Engineer: The target is Fungal specific transcription protein, from leotiomyceta.
Target sequence: MSVLPGAFPDNVSSGVKALLEEHFQLSNAASSHNDDTADEQKFANLFTSDGTYEMAEKQSVGHKEIVSFRQKFFKNIPHREHPVVKVFTFGSDDMNLMCYGTVGLKTSGETKNMKEWAGRYEIVKTDSGSLKFKYVQIIVTETRDSEGF
Starting binder sequence: GVSKILSKRIKEWIEFAREAIKGGGSPEDREDPIMALRIVLRYEVRVLERIINDPKESPELREEAREEKEALKEEAKKRGYEKFLR

Folding the sequences together gives this model.
Amino acid sequence: MSVLPGAFPDNVSSGVKALLEEHFQLSNAASSHNDDTADEQKFANLFTSDGTYEMAEKQSVGHKEIVSFRQKFFKNIPHREHPVVKVFTFGSDDMNLMCYGTVGLKTSGETKNMKEWAGRYEIVKTDSGSLKFKYVQIIVTETRDSEGF
Amino acid sequence: GVSKILSKRIKEWIEFAREAIKGGGSPEDREDPIMALRIVLRYEVRVLERIINDPKESPELREEAREEKEALKEEAKKRGYEKFLR
């Protein structure tokens, strides 16, 4: 898992930090398909039961749709690493924040491709006191040739 | 249409980034929202270009995407973000 030391602003609470770290740990993948359903269920469990995950111009609402979408989308991208992650907030609000960075994607037998990504995260505290994502939107695009190297 | 949905999402990202930039005092404080905005703007342009250049999309949708792309370019030029759209 990529480590995010110093990636969090001082106003990000330990609970929000832990949620985001688990999110990125589950977003990373190393060449195993054996437990991808279990891992994708863990990813989805970070969301409220009606939470929305938006990626690739599609919205997935609720855990079942999130698992199904991600299994299909990443079927042929078994290796995903997020070596650079930056986190920032709007003012003091750590329940509504953005992340951005780079992601390395590798299909079986291919050279790793580096892309840029950005994410918008809305977090809520549930009635049980746990922190969950209500809304996550991920944007992925190509890196500039001269800037990422 | 698709253009309305994309416009709403991109507007939310732009407003969030602009408010974060207003709150930052130094260039270092503004770097993160500017980099995130760059990524979002570049993505939006590529989505619009895909629509514009897809002959399977209706002429009405393709023209809407073209108008949206021009509006984005004009806004970026006005605000100093034009370089993020290449």
């Amino acid at each position: 898992m990529s480590v995010l030391p110093g990636a969090f602003p001082d106003n990000v609470s330990s609970g929000v930090k832990a949620l985001l770290e688990e999110h990125f740990q589950l977003s990373n993948a190393a060449s195993s398909h054996n437990d991808d359903t279990a891992d994708e269920q863990k990813f989805a469990n970070l969301f409220t039961s009606d939470g929305t995950y938006e990626m690739a111009e599609k919205q997935s609402v609720g855990h079942k749709e999130i698992v199904s979408f991600r299994q299909k989308f990443f079927k042929n991208i078994p290796h995903r690493e997020h070596p650079v992650v930056k986190v920032f907030t709007f003012g003091s609000d750590d329940m509504n924040l953005m992340c951005y960075g780079t992601v390395g994607l590798k299909t079986s037998g291919e050279t790793k491709n580096m892309k840029e990504w950005a994410g918008r995260y809305e977090i809520v505290k549930t009635d049980s006191g746990s922190l969950k994502f209500k809304y996550v939107q991920i944007i992925v695009t190509e890196t500039r040739d001269s800037e990422g190297f | 249409g698709v253009s309305k949905i994309l416009s709403k999402r991109i507007k939310e990202w732009i407003e969030f980034a602009r408010e974060a930039i207003k709150g930052g005092g130094s260039p270092e404080d503004r770097e993160d929202p500017i980099m995130a905005l760059r990524i979002v703007l570049r993505y939006e342009v590529r989505v619009l270009e895909r629509i514009i250049n897809d002959p399977k999309e209706s002429p009405e949708l393709r023209e809407e995407a073209r108008e949206e792309k021009e509006a984005l370019k004009e806004e970026a030029k006005k605000r100093g973000y034009e370089k993020f759209l290449r």
Every structure and every verdict on binding here is computed by a model, and none of it has been measured.

Engineer: Trial 1 makes three edits to the starting binder: Trp13 to Tyr, Asp32 to Glu and Tyr43 to Arg. On helix 1, Trp13 lies across the target's Met98, Ala118, Gly119, Arg120 and Gln137, with a hydrogen bond to Gln137. On helix 2, Asp32 touches the target's Phe88 and hydrogen-bonds to Tyr100, while Tyr43 covers Ile139. What happens?

Analyst: The trio is inferior by the score, so the starting design stays the baseline. Arg43 gains salt bridges to the target's Glu57 and Glu142, and Glu32 still reaches Phe88 and Tyr100, but Tyr13 has no lasting contact. Losing that broad aromatic contact is the likeliest cost, though the edits are not separated.

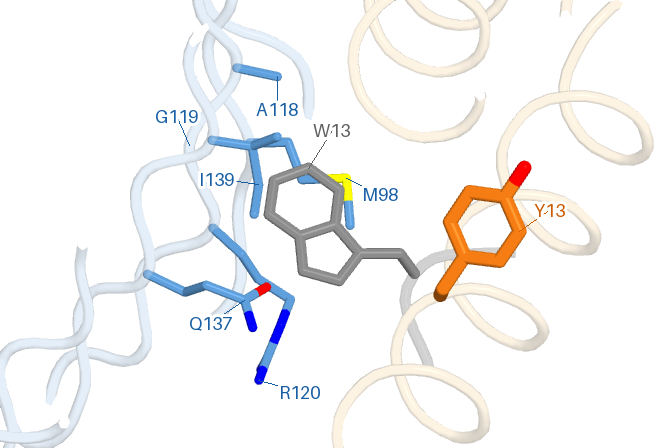
Binder edit Trp13 to Tyr beside the target's Met98, Ala118, Gly119, Arg120, Gln137 and Ile139, with the old side chain gray, the new one orange and the target blue. Here and below, any dashes link polar atoms that lie close in one sampled model; the text goes by what most predictions agree on, which may be fewer bonds.

Engineer: Trial 2 returns to the starting binder with Trp13 to Phe, Phe16 to Met and Ile39 to Val. Phe16, on helix 1, sits against the target's Phe90, Leu97 and Met98. Ile39, on helix 2, meets Tyr100, Glu116, Trp117 and Ala118.

Analyst: Computed binding goes up, and all three edits join the baseline. Phe13 keeps Trp13's neighbors and adds the target's Ile139. Met16 holds Phe90 and Met98 and reaches Arg120, and Val39 now also meets Ile139 and Thr141. The three side chains stay greasy while changing size, which probably lets them fit this surface better; which one matters most is unknown.

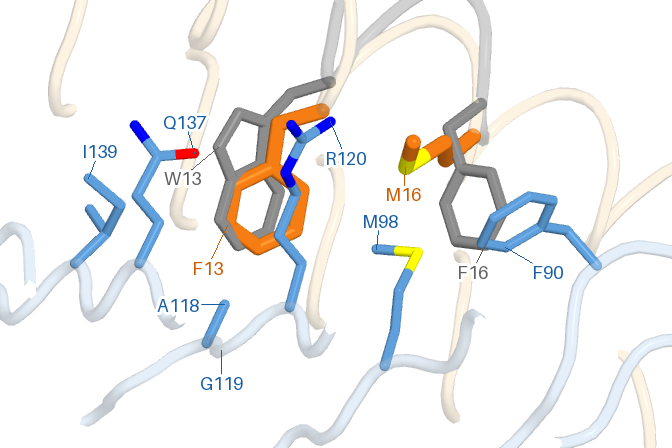
Binder edits Trp13 to Phe and Phe16 to Met beside the target's Phe90, Met98, Ala118, Gly119, Arg120, Gln137 and Ile139.

Engineer: Trial 3 changes Met16 to Ile, Ala20 to Ser, Pro33 to Asp and Val39 to Ala. Ala20 touches the target's Phe88 and Phe90, and Pro33 touches Phe88. Met16 and Val39 have the contacts just described.

Analyst: The set is predicted to be strongly deleterious, and the baseline is unchanged. The model no longer settles on a way for the two proteins to dock, so there are no new contacts to read. Several greasy contacts shrink or turn polar at once, a plausible cause, but no single edit can be blamed.

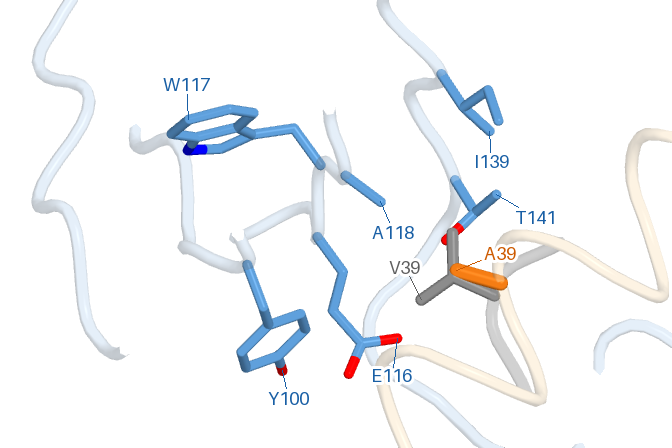
Binder edit Val39 to Ala beside the target's Tyr100, Glu116, Trp117, Ala118, Ile139 and Thr141.

Engineer: Trial 4 pairs Ala17 to Asp with Arg38 to Lys. Ala17, on helix 1, just grazes the target's Met98; Arg38, on helix 2, forms a salt bridge with Glu116.

Analyst: Computed binding goes down by a wide margin, so neither edit is kept. Lys38 preserves the salt bridge to the target's Glu116, but Asp17 finds no lasting partner. The binder also shifts, and Phe13 loses Ala118 and Gly119. A negative charge placed near greasy Met98 is the likelier culprit, though the pair is not split.

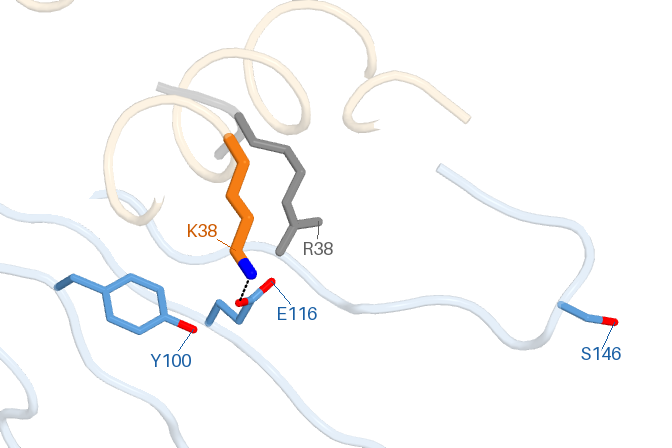
Binder edit Arg38 to Lys beside the target's Tyr100, Glu116 and Ser146.

Engineer: Trial 5 brings Glu19 to Tyr, Ala20 to Val, Ala36 to Asn and Phe84 to Trp. Glu19 lies against the target's Phe90, Ala20 against Phe88 and Phe90, and Ala36 against Phe88. Phe84, on helix 4, only brushes Phe149.

Analyst: This group is far inferior by the score, and the baseline holds. Again the predicted docking is too uncertain to give usable contacts. Three of the four side chains grow at the interface and Asn36 adds polarity, so crowding or a buried polar group is possible, but the trial cannot say which.

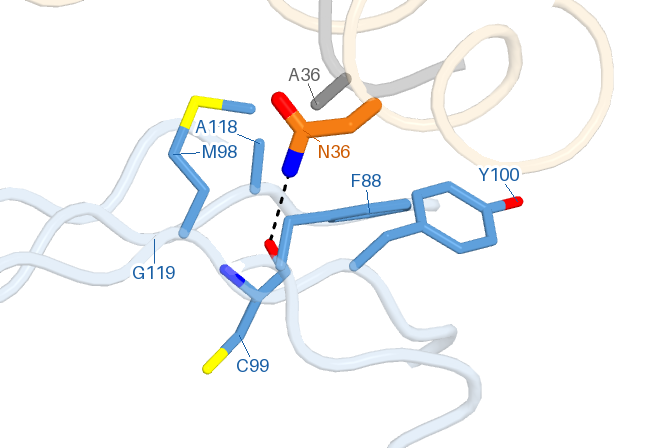
Binder edit Ala36 to Asn beside the target's Phe88, Met98, Cys99, Tyr100, Ala118 and Gly119.

Engineer: Trial 6 combines Ile10 to Leu, Ala17 to Leu, Arg30 to Lys and Arg86 to Gln. Ile10 rests on the target's Ile139 and Ala17 grazes Met98. Arg30 has no lasting contact, while Arg86, at the chain's end, touches Phe149 and pairs with it backbone to backbone.

Analyst: The combination is predicted to be beneficial, and all four edits carry forward. Leu10 keeps Ile139, Lys30 stays free of the target, and Gln86 loses its hold on Phe149. The clear gain is Leu17, which now covers the target's Phe88 and Met98. More greasy surface there is the probable reason, in contrast to the Asp tried at the same position.

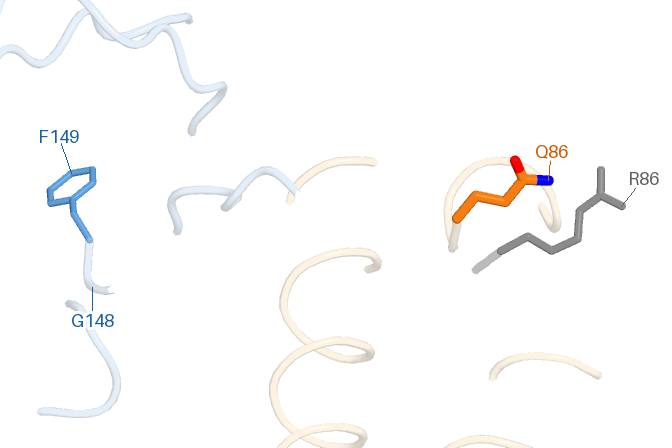
Binder edit Arg86 to Gln beside the target's Gly148 and Phe149.

Engineer: Trial 7 is a single edit, Arg46 to Lys. Arg46, on helix 2, lies along the target's Glu142.

Analyst: It is predicted to be neutral, and Arg46 stays in the baseline. Lys46 makes only fleeting contact with the target's Thr141 and Glu142. The positive charge is kept, and the original contact was probably contributing little.

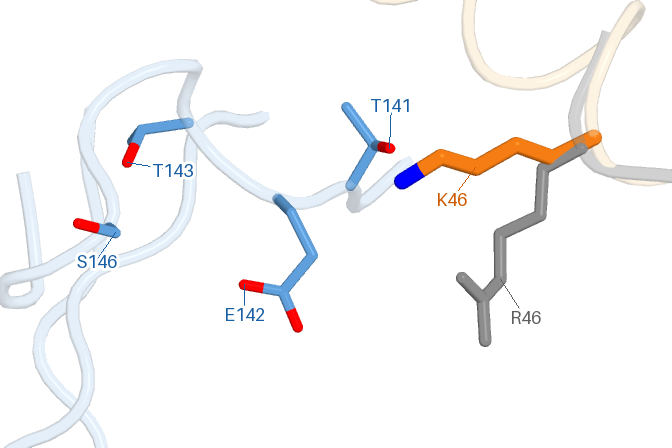
Binder edit Arg46 to Lys beside the target's Thr141, Glu142, Thr143 and Ser146.

Engineer: Trial 8 makes two edits on helix 1, Glu12 to Lys and Ala20 to Val. Glu12 forms a salt bridge with the target's Arg120, and Ala20 now only skims Met98.

Analyst: The pair is superior by the score, and both edits enter the baseline. Lys12 puts a positive charge near the target's positive Arg120, which looks unfavorable. Val20, however, covers Phe88 and Phe90, and the binder's Arg9 now forms a salt bridge with Glu54. The added greasy contact from Val20 may outweigh the lost salt bridge, but the edits are not tested apart.

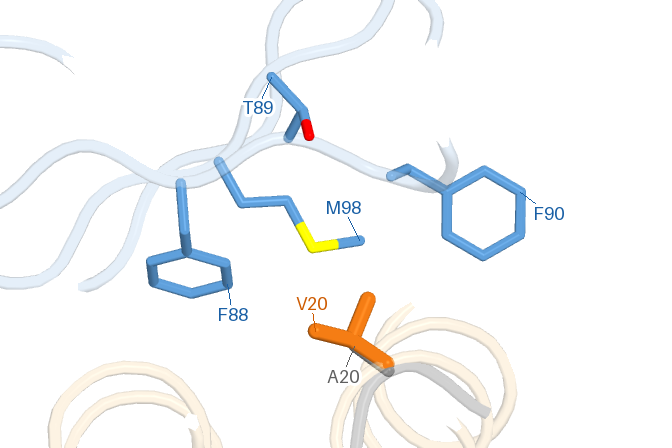
Binder edit Ala20 to Val beside the target's Phe88, Thr89, Phe90 and Met98.

Engineer: Trial 9 reverts Val20 to Ala and adds Asp32 to Asn, Tyr43 to Phe and Lys83 to Glu. Asp32 touches the target's Lys86 and Phe88. Tyr43 covers Glu57 and Ile139 and hydrogen-bonds to Glu57. Lys83, on helix 4, has no lasting contact.

Analyst: Computed binding goes down, and none of the four is kept. Ala20 merely skims Thr89 and Met98, so the cover over the target's two phenylalanines is gone. Asn32 and Phe43 keep their greasy or close contacts, with Phe43 giving up the hydrogen bond, and Glu83 just reaches Arg144. The smaller residue at 20 is a reasonable suspect, not a proven one.

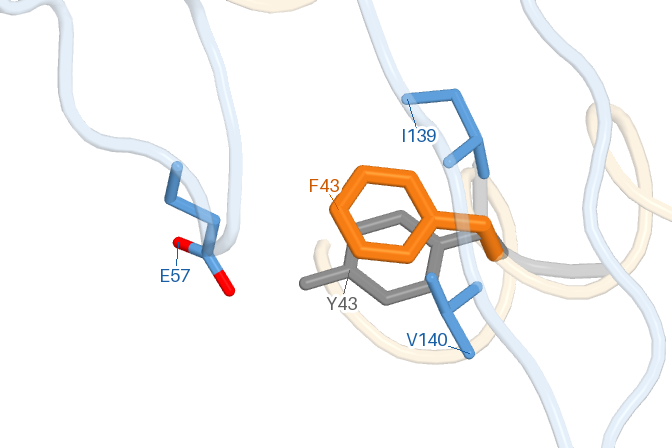
Binder edit Tyr43 to Phe beside the target's Glu57, Ile139 and Val140.

Engineer: Trial 10 tries Tyr43 to Phe again, now with Glu70 to Lys and Lys83 to Arg. Tyr43 has the same contacts as before, and neither Glu70, on helix 3, nor Lys83 has a lasting one.

Analyst: The score hardly moves, so the baseline stays as it is. Phe43 still covers the target's Glu57 and Ile139 without the hydrogen bond, Lys70 remains clear of the target, and Arg83 only brushes Glu147. The aromatic ring at 43 seems to matter more than its hydroxyl.

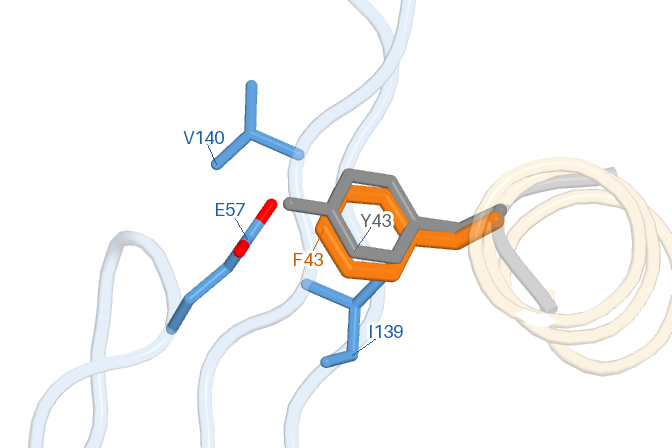
Binder edit Tyr43 to Phe, as made in trial 10, beside the target's Glu57, Ile139 and Val140.

Engineer: Trial 11 isolates Phe13 to Tyr. Phe13 spans the target's Met98, Ala118, Gly119, Arg120, Gln137 and Ile139.

Analyst: Alone, this edit is predicted to be deleterious, and Phe13 remains. Tyr13 keeps most of that contact, loses Gln137, and hydrogen-bonds to the backbone of the target's Gly119. Nearby, Arg9 loses its close contact with Glu54 and Gln59, and Val20 lets go of Phe88. The added hydroxyl probably suits this largely greasy patch poorly, even with a hydrogen bond.

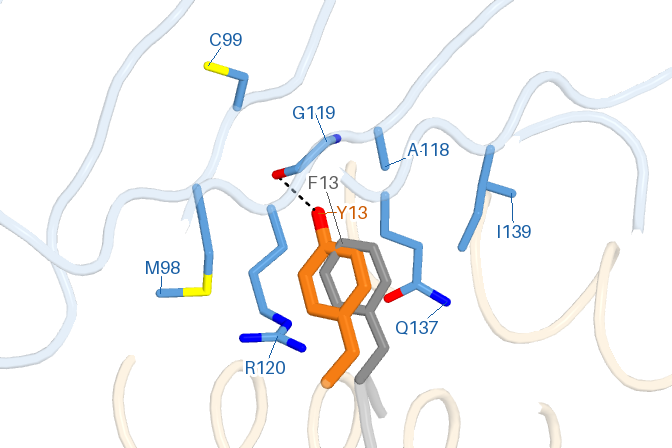
Binder edit Phe13 to Tyr beside the target's Met98, Cys99, Ala118, Gly119, Arg120, Gln137 and Ile139.

Engineer: Trial 12 is also a single edit, Arg38 to Asn. Arg38 holds a salt bridge with the target's Glu116.

Analyst: It is predicted to be beneficial, and Asn38 joins the baseline. Asn38 hydrogen-bonds to the target's Arg144 instead. The binder's Arg42 now lies against Arg144 despite their like charges, and Val45 reaches Phe149. The lost salt bridge makes the gain surprising; a smaller side chain may leave its neighbors more room, but the contacts do not settle it.

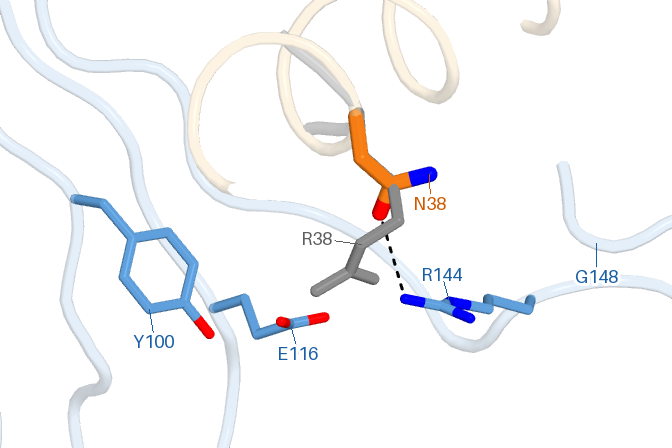
Binder edit Arg38 to Asn beside the target's Tyr100, Glu116, Arg144 and Gly148.

Engineer: Trial 13 changes only Met35 to Leu. Met35, on helix 2, sits against the target's Tyr100.

Analyst: The result is level with the baseline, which keeps Met35. Leu35 rests on the same tyrosine, and two greasy side chains of similar size appear interchangeable here.

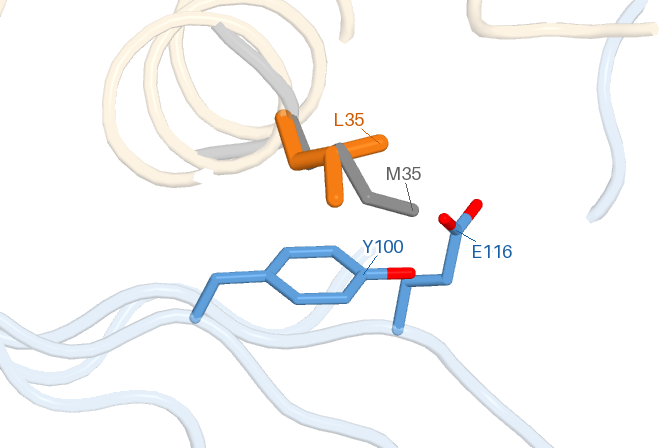
Binder edit Met35 to Leu beside the target's Tyr100 and Glu116.

Engineer: Trial 14 joins Arg9 to Thr, Leu10 to Val, Met35 to Phe and Leu85 to Gln. Arg9 touches the target's Glu54 and Gln59 and forms a salt bridge with Glu54. Leu10 covers Ile139, Met35 meets Tyr100, and Leu85 skims Arg144.

Analyst: The group is inferior by the score, and the baseline is retained. Thr9 has a hydrogen bond to the target's Glu54 but no charge to offer it, Val10 only skims Gln137 and Ile139, Phe35 still meets Tyr100, and Gln85 touches nothing lasting. Tyr43 also loses Glu57. The weaker hold by 9 and 10 is a likely contributor, though the edits are not separated.

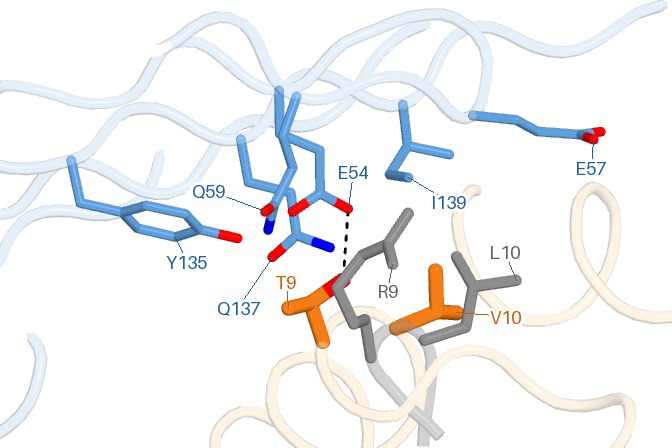
Binder edits Arg9 to Thr and Leu10 to Val beside the target's Glu54, Glu57, Gln59, Tyr135, Gln137 and Ile139.

Engineer: Trial 15 sets Leu6 to Tyr, Pro33 to Phe, Met35 to Asn and Tyr43 to His. Leu6, on helix 1, rests on the target's Glu57, Pro33 on Phe88 and Met35 on Tyr100. Tyr43 covers Glu57, Ile139 and Val140 and hydrogen-bonds to Glu57.

Analyst: Computed binding goes down sharply, and all four are dropped. Tyr6 has no lasting contact, and His43 keeps only the target's Ile139. Phe33 and Asn35 hold their old partners, yet Arg9 and Leu10 lose contacts too. Polar replacements at 35 and 43 probably hurt, but the blame stays shared.

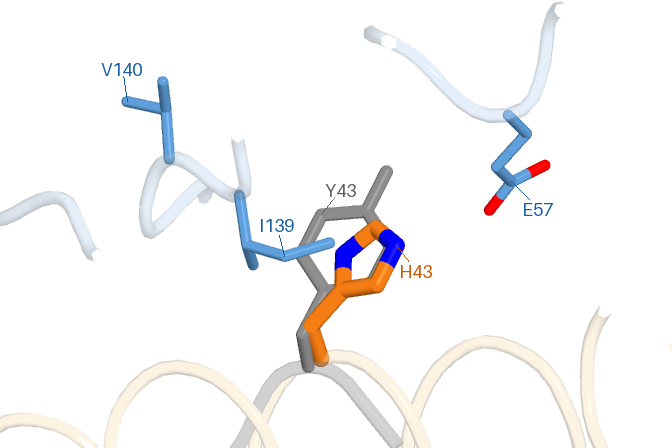
Binder edit Tyr43 to His beside the target's Glu57, Ile139 and Val140.

Engineer: Trial 16 returns Asn38 to Arg and changes Arg46 to Lys. Asn38 hydrogen-bonds to the target's Arg144. Arg46 now forms a salt bridge with Asp145 and a hydrogen bond to the backbone of Phe149.

Analyst: The pair is predicted to be deleterious, so Asn38 and Arg46 stay. Arg38 finds no lasting contact and Lys46 just skims the target's Thr141, while Arg42 and Val45 both lose Phe149. Since Lys46 alone is neutral in trial 7, on an earlier baseline, Arg38 is the likelier cost.

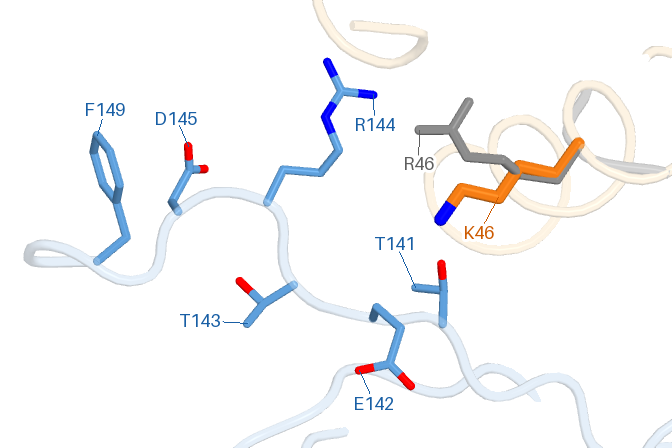
Binder edit Arg46 to Lys beside the target's Thr141, Glu142, Thr143, Arg144, Asp145 and Phe149.

Engineer: Trial 17 pairs Asp32 to Thr with Arg46 to Lys. Asp32 touches the target's Lys86 and Phe88, and Arg46 has the contacts just given.

Analyst: The change is predicted to be neutral, and the baseline stands. Thr32 meets the same two target residues, while Lys46 has no lasting contact. Position 46 again seems to contribute little, even when its salt bridge is lost.

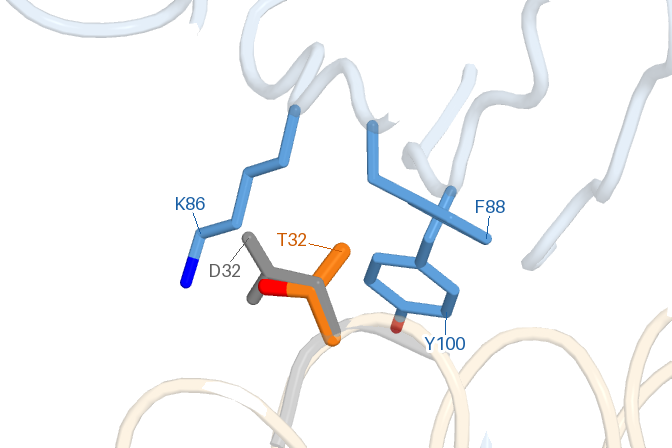
Binder edit Asp32 to Thr beside the target's Lys86, Phe88 and Tyr100.

Engineer: Trial 18 combines Asp32 to Thr with Met35 to Leu. The old residues meet Lys86 and Phe88, and Tyr100, respectively.

Analyst: The two designs score about equally, and the baseline does not change. Thr32 and Leu35 keep the same target partners as the residues they replace, which probably explains the tie.

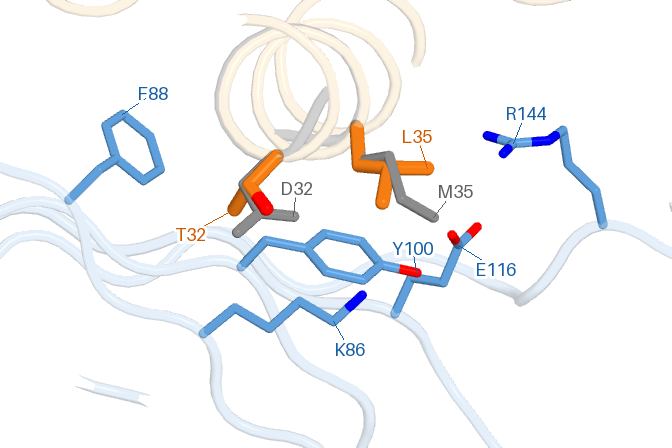
Binder edits Asp32 to Thr and Met35 to Leu beside the target's Lys86, Phe88, Tyr100, Glu116 and Arg144.

Engineer: Which design is the overall best?

Analyst: It is the baseline set in trial 12, far superior to the start by the score. It carries Phe13, Met16 and Val39 from trial 2; Leu10, Leu17, Lys30 and Gln86 from trial 6; Lys12 and Val20 from trial 8; and Asn38.
Best binder sequence: GVSKILSKRLKKFIEMLREVIKGGGSPEDKEDPIMALNVVLRYEVRVLERIINDPKESPELREEAREEKEALKEEAKKRGYEKFLQ

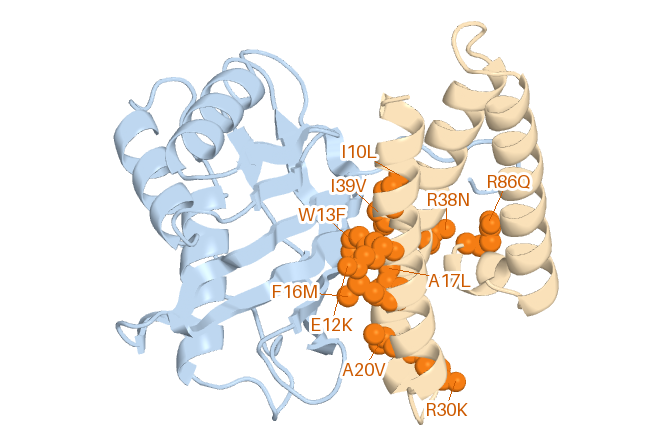
The whole final complex, with the target pale blue, the binder pale orange, and the side chains that differ from the start shown as orange spheres.

Engineer: What does this target want from a binder?

Analyst: The predictions favor a greasy face on helix 1. Phe at 13 is the best-supported choice, since Tyr there loses when tested alone. Leu10, Met16, Leu17 and Val20 extend that face over the target's Phe88, Phe90, Met98 and Ile139, though their gains come in groups. Arg9 suits the target's acidic Glu54.

On helix 2, they favor Val39 in the center, a greasy Met or Leu at 35, and an aromatic Tyr or Phe at 43. Asn38 is favored over Arg by a direct test, even though it gives up a salt bridge. Positions 32 and 46 are more forgiving: Thr32 and Lys46 cost little.

What to avoid is less certain, because most losing edits arrive together. The predictions caution against a charge at 17, shrinking 20 or 39, and polar residues at 35 or 43. They also suggest that a new salt bridge or hydrogen bond does not make up for lost greasy contact.